# Mutations in a minibinder against the putative HNH nuclease YajD

The target is the putative HNH nuclease YajD from Bacteroidales.

Target sequence: MKARNKQYTELLNCTRWRNLRNTYLVSQPLCERCLQQGKTTPATEVHHIQPLENYINTPERMKALAYDPSNLQALCHACHVQVHIELKSKSKKATKERNKQLTELFVKKFFT

Starting minibinder: SKKEIIKTAKIILGYYQFIKTLRKNRERKIKALEKSKDDDDKENYELAIKFLSVNLKKAQKQFKENLKKLIELIKKQ

Modelled complex:
């Protein structure tokens, strides 16, 4: 389990988020990924399209994206699990590439 | 293919029906806002209208994209 930023956790564990989430689900009651597949499945979860974790160093931007309806997506549970799996795979790939680049910079600095 | 045409048509019909539902709900909230006398109720209706407007734009974009896809699939048949 990854350590989570305190500001990130507080944005999603507050009354403002709960009210916004519930209002969003009333306005988008169908899973958006299932709609794109021609299926009508109830939405029960709200997903942030741009992960808030990428904006930890810019807390004002992170807060704006947390509550921006353009950054929200209504999903059923199955699709939310799948999106989470997809994001985890992308994060691993990005971390692997970053580590490779840092190793290359170290080699360049000390061996050229 | 015939299978791809049928699938795309189903997606278009789903978005068409969903767009009608969203428009009706948005109109309902606008009327509720006009009749509202309580400031907290007004704020809630304004938020719902904003979300319905964003979701309506998203659904309309998907409807248009799938309609274009269907037309191209029929031309290739």
């Amino acid at each position: 389990m990854k350590a989570r930023n305190k500001q990130y956790t507080e944005l999603l564990n507050c009354t403002r988020w709960r009210n916004l989430r519930n209002t969003y689900l009333v306005s988008q009651p169908l899973c958006e990924r299932c709609l794109q597949q021609g299926k009508t499945t109830p939405a029960t979860e709200v997903h942030h399209i741009q992960p808030l974790e990428n904006y930890i160093n810019t807390p004002e931007r992170m807060k704006a994206l947390a509550y921006d309806p353009s950054n929200l997506q209504a999903l059923c549970h199955a699709c939310h699990v799948q999106v989470h799996i997809e994001l985890k795979s992308k994060s691993k790939k990005a971390t692997k590439e970053r580590n490779k680049q840092l190793t290359e910079l170290f080699v360049k600095k000390f061996f050229t | 293919s015939k299978k791809e045409i049928i699938k795309t048509a189903k997606i278009i019909l789903g978005y068409y029906q969903f767009i009608k539902t969203l428009r009706k709900n948005r109109e309902r909230k606008i009327k509720a806002l006009e009749k509202s006398k309580d400031d907290d109720d007004k704020e809630n209706y304004e938020l719902a209208i904003k979300f319905l407007s964003v979701n309506l734009k998203k659904a309309q974009k998907q409807f248009k994209e799938n309609l274009k896809k269907l037309i191209e699939l029929i031309k290739k048949q």

All structures and binding effects here are computational predictions, with no experimental measurement behind them.

1. F51I+K58R gives a large predicted gain in affinity over the starting design. Both positions lie in the binder's second helix. F51 packs against target L20, T23, Y24 and P69; isoleucine gives up L20 and picks up S27. R58 keeps the lysine's salt bridge to target E32 and hydrogen bonds to Y24 and the L72 backbone, and adds a bond to the S70 backbone, as suits a guanidinium with several donors. Nearby, binder V54 gains target S70, while binder N55 loses its hydrogen bond to S27. The credit cannot be divided, and the double mutant becomes the incumbent.

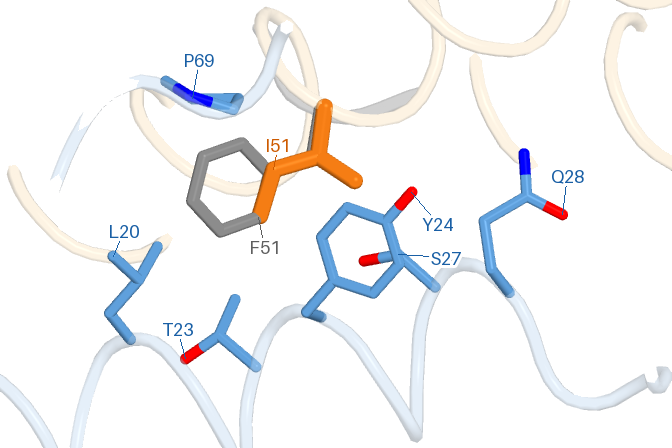
F51I with target L20, T23, Y24, S27 and P69, showing the old side chain in gray, the new one in orange and target residues in blue. In every panel, a dashed line is a polar contact in that particular model; the discussion ignores those that don't recur across predictions.

2. Predicted binding after L52S is on par with the incumbent's. The leucine, in the second helix, rests on target S27, which serine only grazes. That contact seems to be worth little, and the incumbent keeps L52.

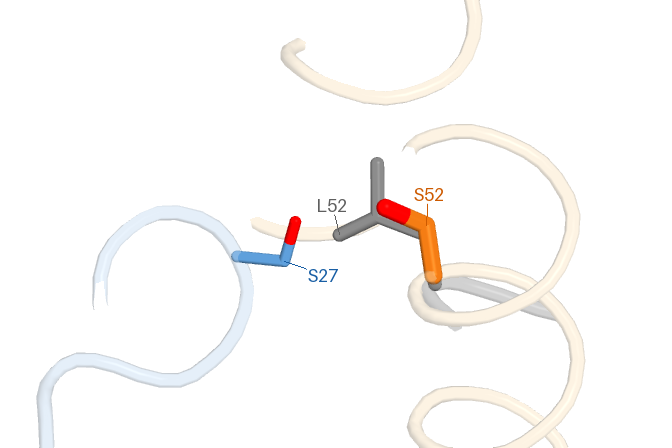
L52S beside target S27.

3. Modelling I11Q+V54T suggests far poorer binding. Binder I11, in the first helix, lies against target Q36 and Q37, and V54 against target P69 and S70. The mutant has no reliable placement on the target. Both mutations put polar groups where hydrocarbon was packing, a plausible cost, though either could be responsible.

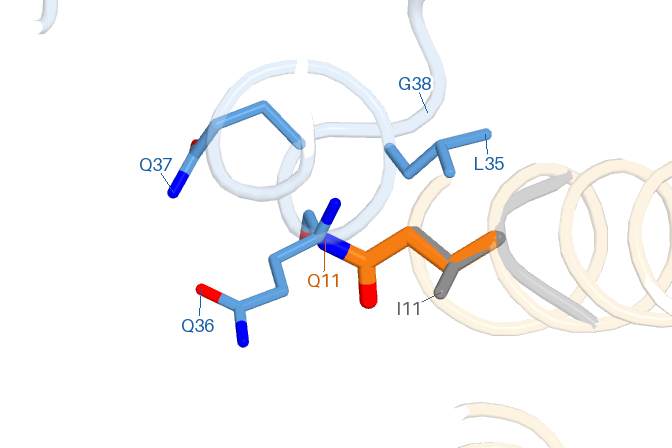
I11Q, overlaid on the earlier design's pose, with target Q36, Q37 and G38.

4. For R58H, we'd expect much weaker binding than the incumbent's. Histidine makes no persistent contact, so the salt bridge to target E32 goes, along with the hydrogen bonds to Y24, S70 and L72. Being shorter and mostly uncharged, it probably can neither reach these partners nor complement the glutamate.

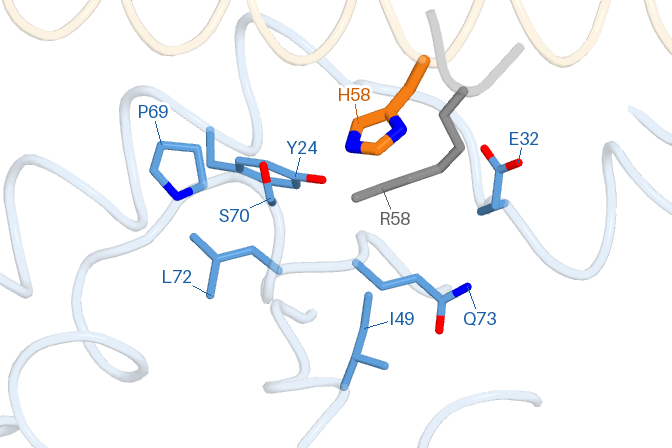
R58H with target Y24, E32, S70 and L72.

5. The computed consequence of K7R+L47Q for complex formation is a large loss. Binder K7, in the first helix, only brushes target Q37, and arginine finds no lasting partner. L47, in the second, packs against target L20 and T23, from which glutamine largely withdraws. Losing that hydrophobic cover is the likelier cause, although it is not tested alone.

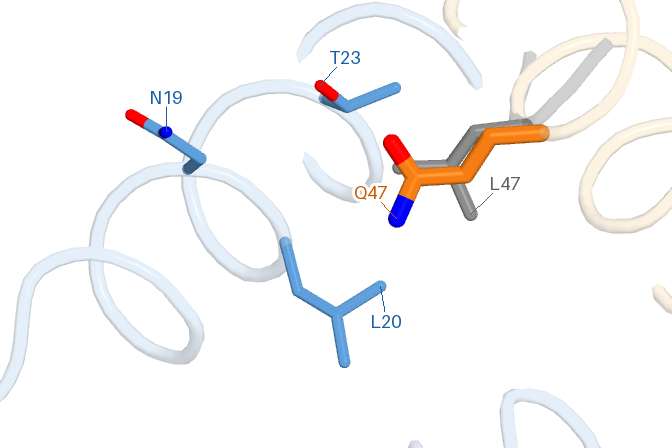
L47Q with target N19, L20 and T23.

6. In terms of predicted binding, L22R is an improvement over the incumbent. The leucine, in the first helix, makes only glancing contact with target S27, whereas arginine hydrogen-bonds to that residue's backbone. A long polar side chain seems able to use a carbonyl at the end of the target helix that leucine cannot. This mutant becomes the incumbent.

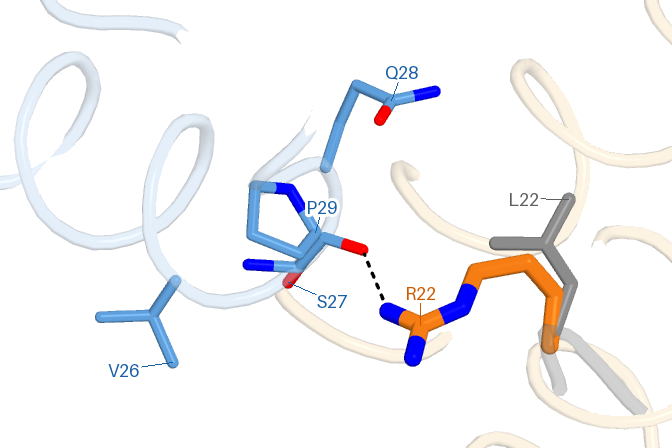
L22R with target S27, Q28 and P29.

7. Y15G+L52Y brings a large predicted loss in affinity. Binder Y15, in the first helix, packs against target L35 and Q36 and hydrogen-bonds to the Q36 backbone; glycine keeps none of this and may also loosen the helix. Binder I11, F18 and N55 lose packing too. Tyrosine at 52 sits on target S27 as leucine does, so suspicion falls mainly on Y15G.

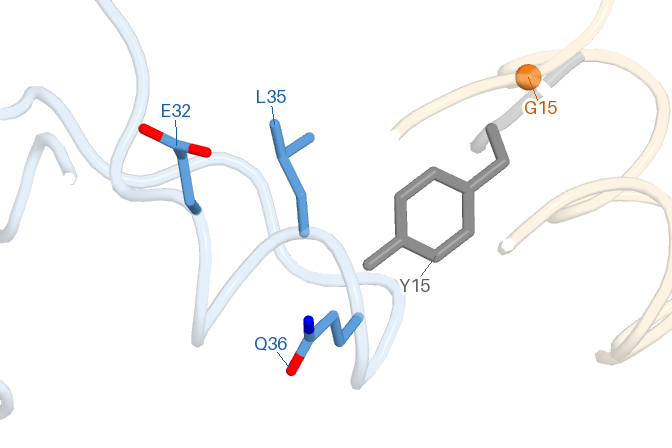
Y15G with target E32, L35 and Q36.

8. Binding after K10R+N55Q is predicted to be better than the incumbent's. Position 10, in the first helix, has no lasting target contact with either side chain. Binder N55 hydrogen-bonds to target Y24 and packs against Q28; the longer glutamine bonds to the Y24 backbone and to S27, and packs against both residues. Elsewhere, binder K7, I51 and Q62 gain packing on target Q37, L20 and Q36 respectively, while Y15, F18 and I51 each give some up. The glutamine's reach is the natural explanation, but it is not isolated, and both mutations pass into the new incumbent.

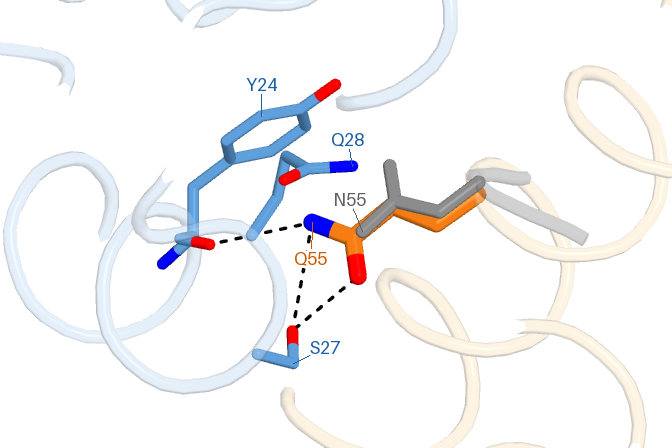
N55Q with target Y24, S27 and Q28.

9. Modelling F18Q+I51E points to far poorer binding, with no dependable model of the complex. Binder F18, in the first helix, lies on target Q28, and I51 on target L20, T23, Y24 and P69. A carboxylate should be costly to bury in that largely nonpolar patch, though the loss of the phenyl ring may contribute as well.

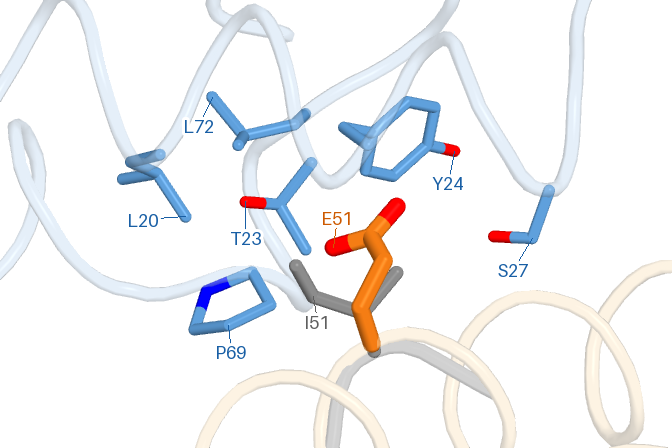
I51E, overlaid on the earlier design's pose, with target L20, T23, Y24 and P69.

10. For R58M, we'd expect far weaker binding than the incumbent's, and the mutant settles into no convincing position. Methionine has much of arginine's length, but no charge for target E32 and no donors for Y24 or the S70 and L72 backbone. Reach alone is apparently not enough.

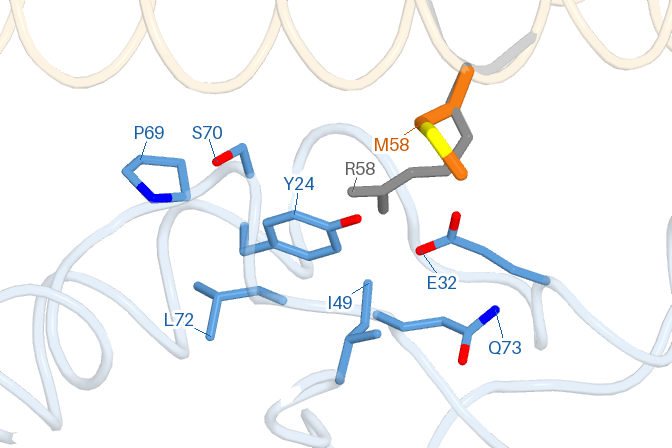
R58M, overlaid on the earlier design's pose, with target Y24, E32, S70 and L72.

11. The predicted effect of K50H+V54T on complex formation is a large loss. In the second helix, histidine packs against target P69 as the lysine does, but threonine lets go of P69 and keeps only S70. Binder Q55 loses its hydrogen bonds to target Y24 and S27, and modest new packing by binder I11, Y15 and F18 does not appear to compensate. V54T also figures in mutant 3, which hints that the proline prefers valine's methyl to a hydroxyl, but neither mutant isolates it.

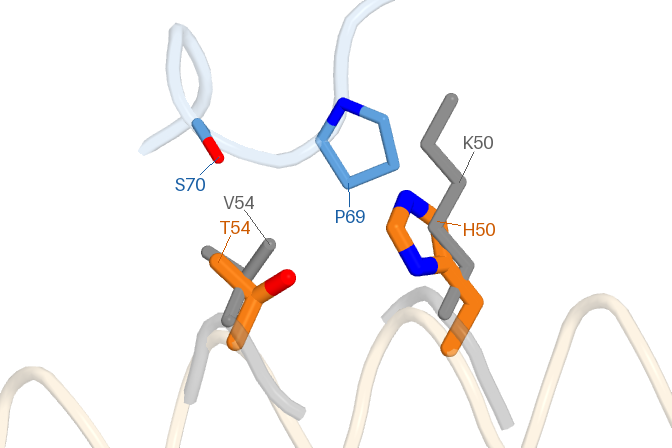
K50H+V54T with target P69 and S70.

12. In terms of computed binding, R58N is a long step backward, and no trustworthy complex emerges. Asparagine can donate hydrogen bonds, but it is neutral and probably much too short to link target E32 with Y24, S70 and L72. Polarity alone does not seem to replace the arginine either.

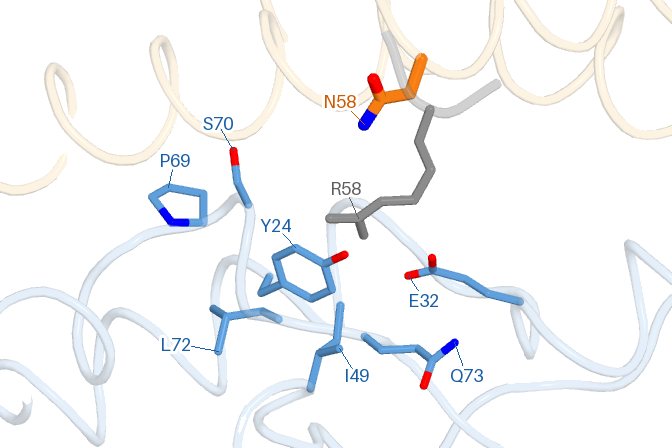
R58N with target Y24, E32, S70 and L72.

13. R58M+Q62E gives a large predicted loss in affinity, with the binder's position left uncertain. Besides removing the arginine's salt bridge and hydrogen bonds, it puts a charge where binder Q62, further along the second helix, packs against target Q36. R58M alone already does comparable damage, so we learn only that the glutamate does not rescue it.

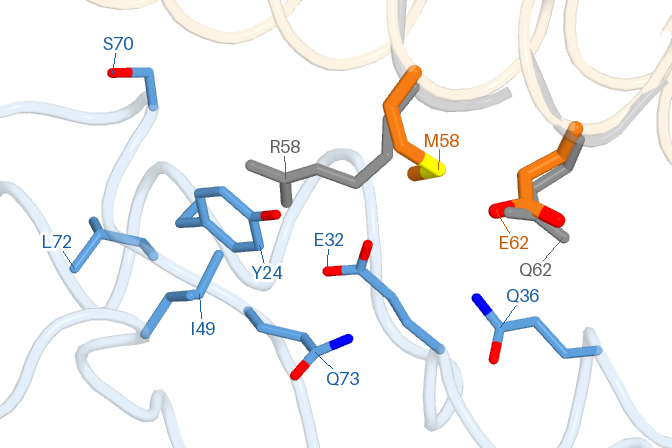
R58M+Q62E, overlaid on the earlier design's pose, with target Y24, E32, Q36, S70 and L72.

14. Predicted binding after R22Q is worse than the incumbent's. Glutamine retains the hydrogen bond to the target S27 backbone, so that bond cannot be the whole of arginine's advantage. Packing shifts elsewhere: binder K7, I11 and I51 lose target Q37, G38 and L20, while Y15, I51 and Q55 gain Q36, S27 and Q28. Arginine's charge or length may matter, but the contacts do not settle it.

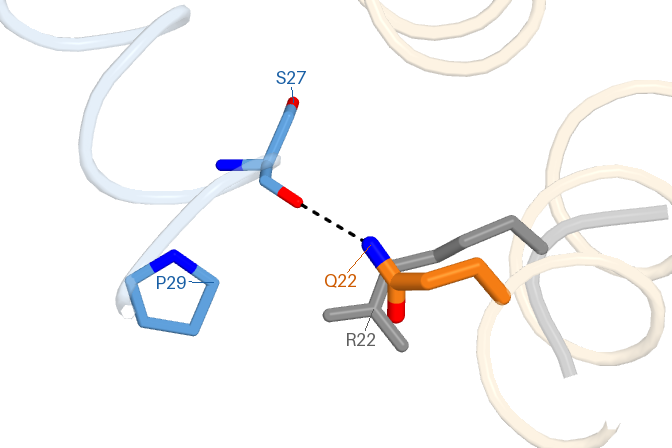
R22Q with target S27 and P29.

15. Modelling K7W+I11F suggests poorer binding. Binder K7 packs against target Q37, and tryptophan holds no contact in its place. Phenylalanine at 11 keeps target G38 but trades Q37 for K39. Binder Y15, L47 and L52 also lose their packing on target L35, T23 and S27, so the added bulk may shift how the whole binder sits.

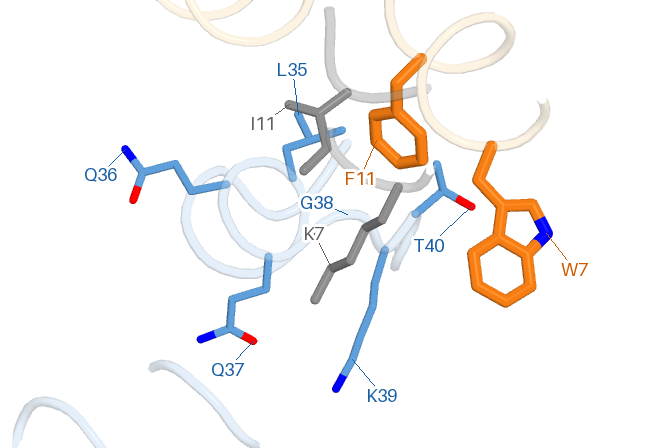
K7W+I11F with target Q37, G38 and K39.

16. For V54Y+Q55Y, we'd expect much weaker binding than the incumbent's, and the mutant cannot be placed with confidence. In the incumbent, binder V54 fits against target P69 and S70 while Q55 hydrogen-bonds to Y24 and S27. Adjacent aromatic rings probably overfill this central part of the interface, though their separate effects are unknown.

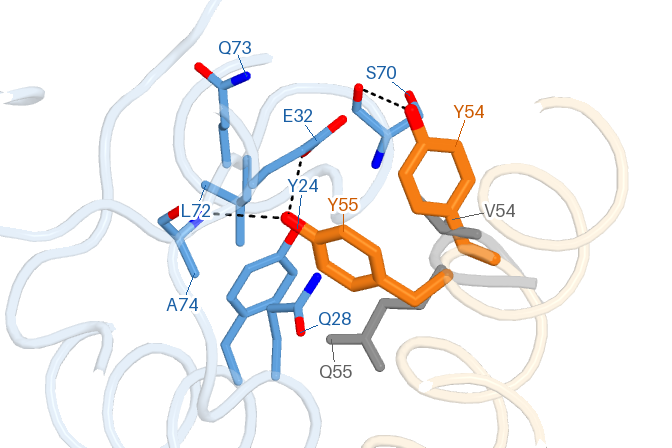
V54Y+Q55Y with target Y24, Q28, E32, S70 and L72.

17. The computed consequence of R58W is a large loss in complex formation, with no reliable binding geometry. The rigid, neutral indole cannot form a salt bridge with target E32 and is unlikely to reproduce arginine's spread of hydrogen bonds. Together with histidine, methionine and asparagine, it argues for a long, flexible cation here.

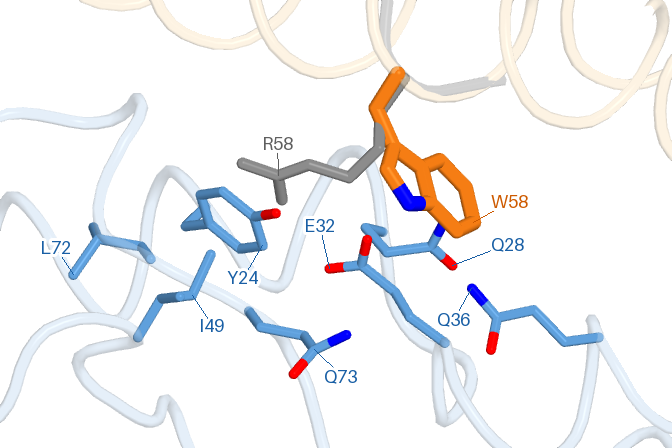
R58W, overlaid on the earlier design's pose, with target Y24, E32, L72 and Q73.

18. In terms of predicted binding, K75E+K76A is neither a gain nor a loss. These positions, at the end of the binder's second helix, have no persistent target contact before or after, which presumably explains why even a charge reversal is tolerated. The incumbent stays.

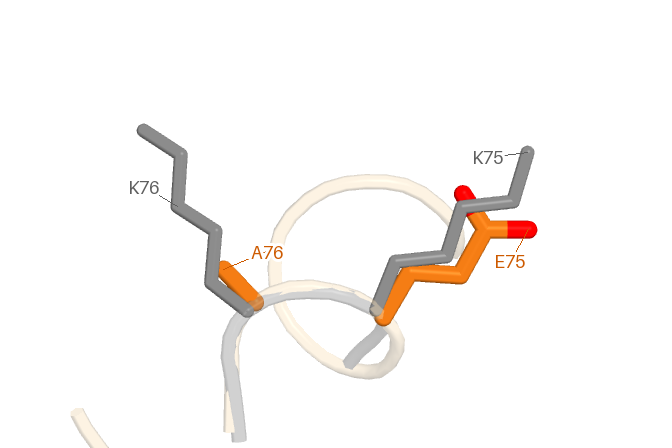
K75E+K76A, with no target residue near enough to be drawn.

19. I51S+L52H brings a large predicted loss in affinity, and the complex is no longer well defined. Serine is too small and polar to cover target L20, T23, Y24 and P69 as isoleucine does, while histidine replaces the leucine resting on target S27. Position 52 tolerates serine on its own, so I51S is the stronger suspect, although histidine there is not tested separately.

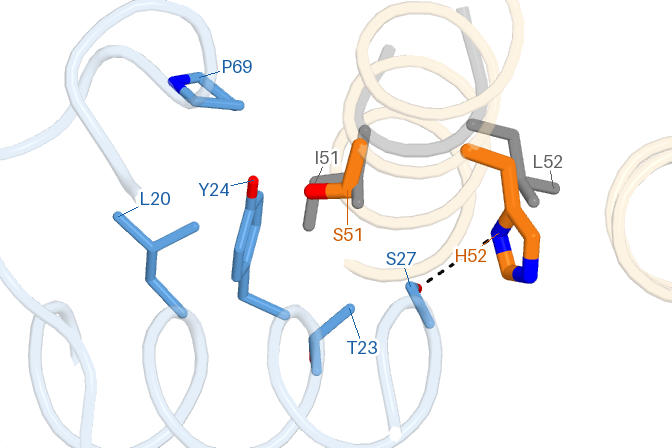
I51S+L52H with target L20, T23, Y24, S27 and P69.

The best design is mutant 8, which carries K10R+L22R+F51I+N55Q+K58R. It has a confidently modelled interface and is predicted to bind far better than the starting design.

Final sequence: SKKEIIKTARIILGYYQFIKTRRKNRERKIKALEKSKDDDDKENYELAIKILSVQLKRAQKQFKENLKKLIELIKKQ

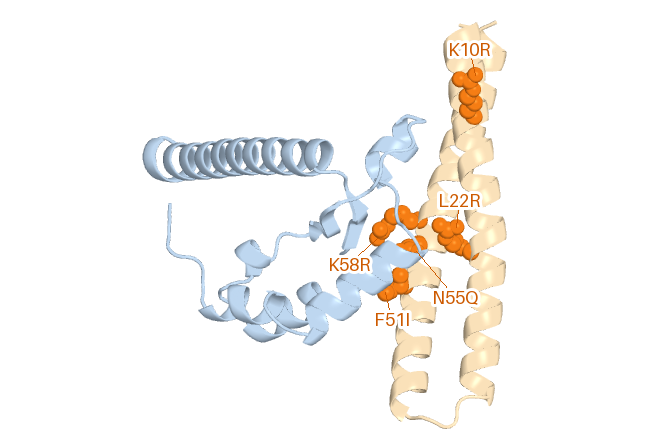
The final complex, with the target in pale blue, the binder in pale orange and the side chains that differ from the start as orange spheres.

Against this target, the predictions most clearly favor a long, positively charged side chain at binder position 58, where arginine pairs with target E32 and hydrogen-bonds to Y24 and the S70 and L72 backbone. Histidine, methionine, asparagine and tryptophan are each strongly disfavored there. Arginine is also preferred to leucine or glutamine at binder position 22, beside the target S27 backbone.

The other preferences rest mostly on paired mutations and are less certain. On the second helix, the models favor aliphatic L47, I51 and V54 over the surface formed by target L20, T23, Y24 and P69, with glutamine at 55 bonding to target Y24 and S27. On the first helix, they favor keeping I11 and Y15 against the target stretch from L35 to G38, and F18 against target Q28. They argue against polar or charged replacements at these packing positions, glycine at 15, and large aromatics at 54 and 55 or at 7 and 11. Serine at binder position 52 and changes to the terminal lysines at 75 and 76 make little predicted difference.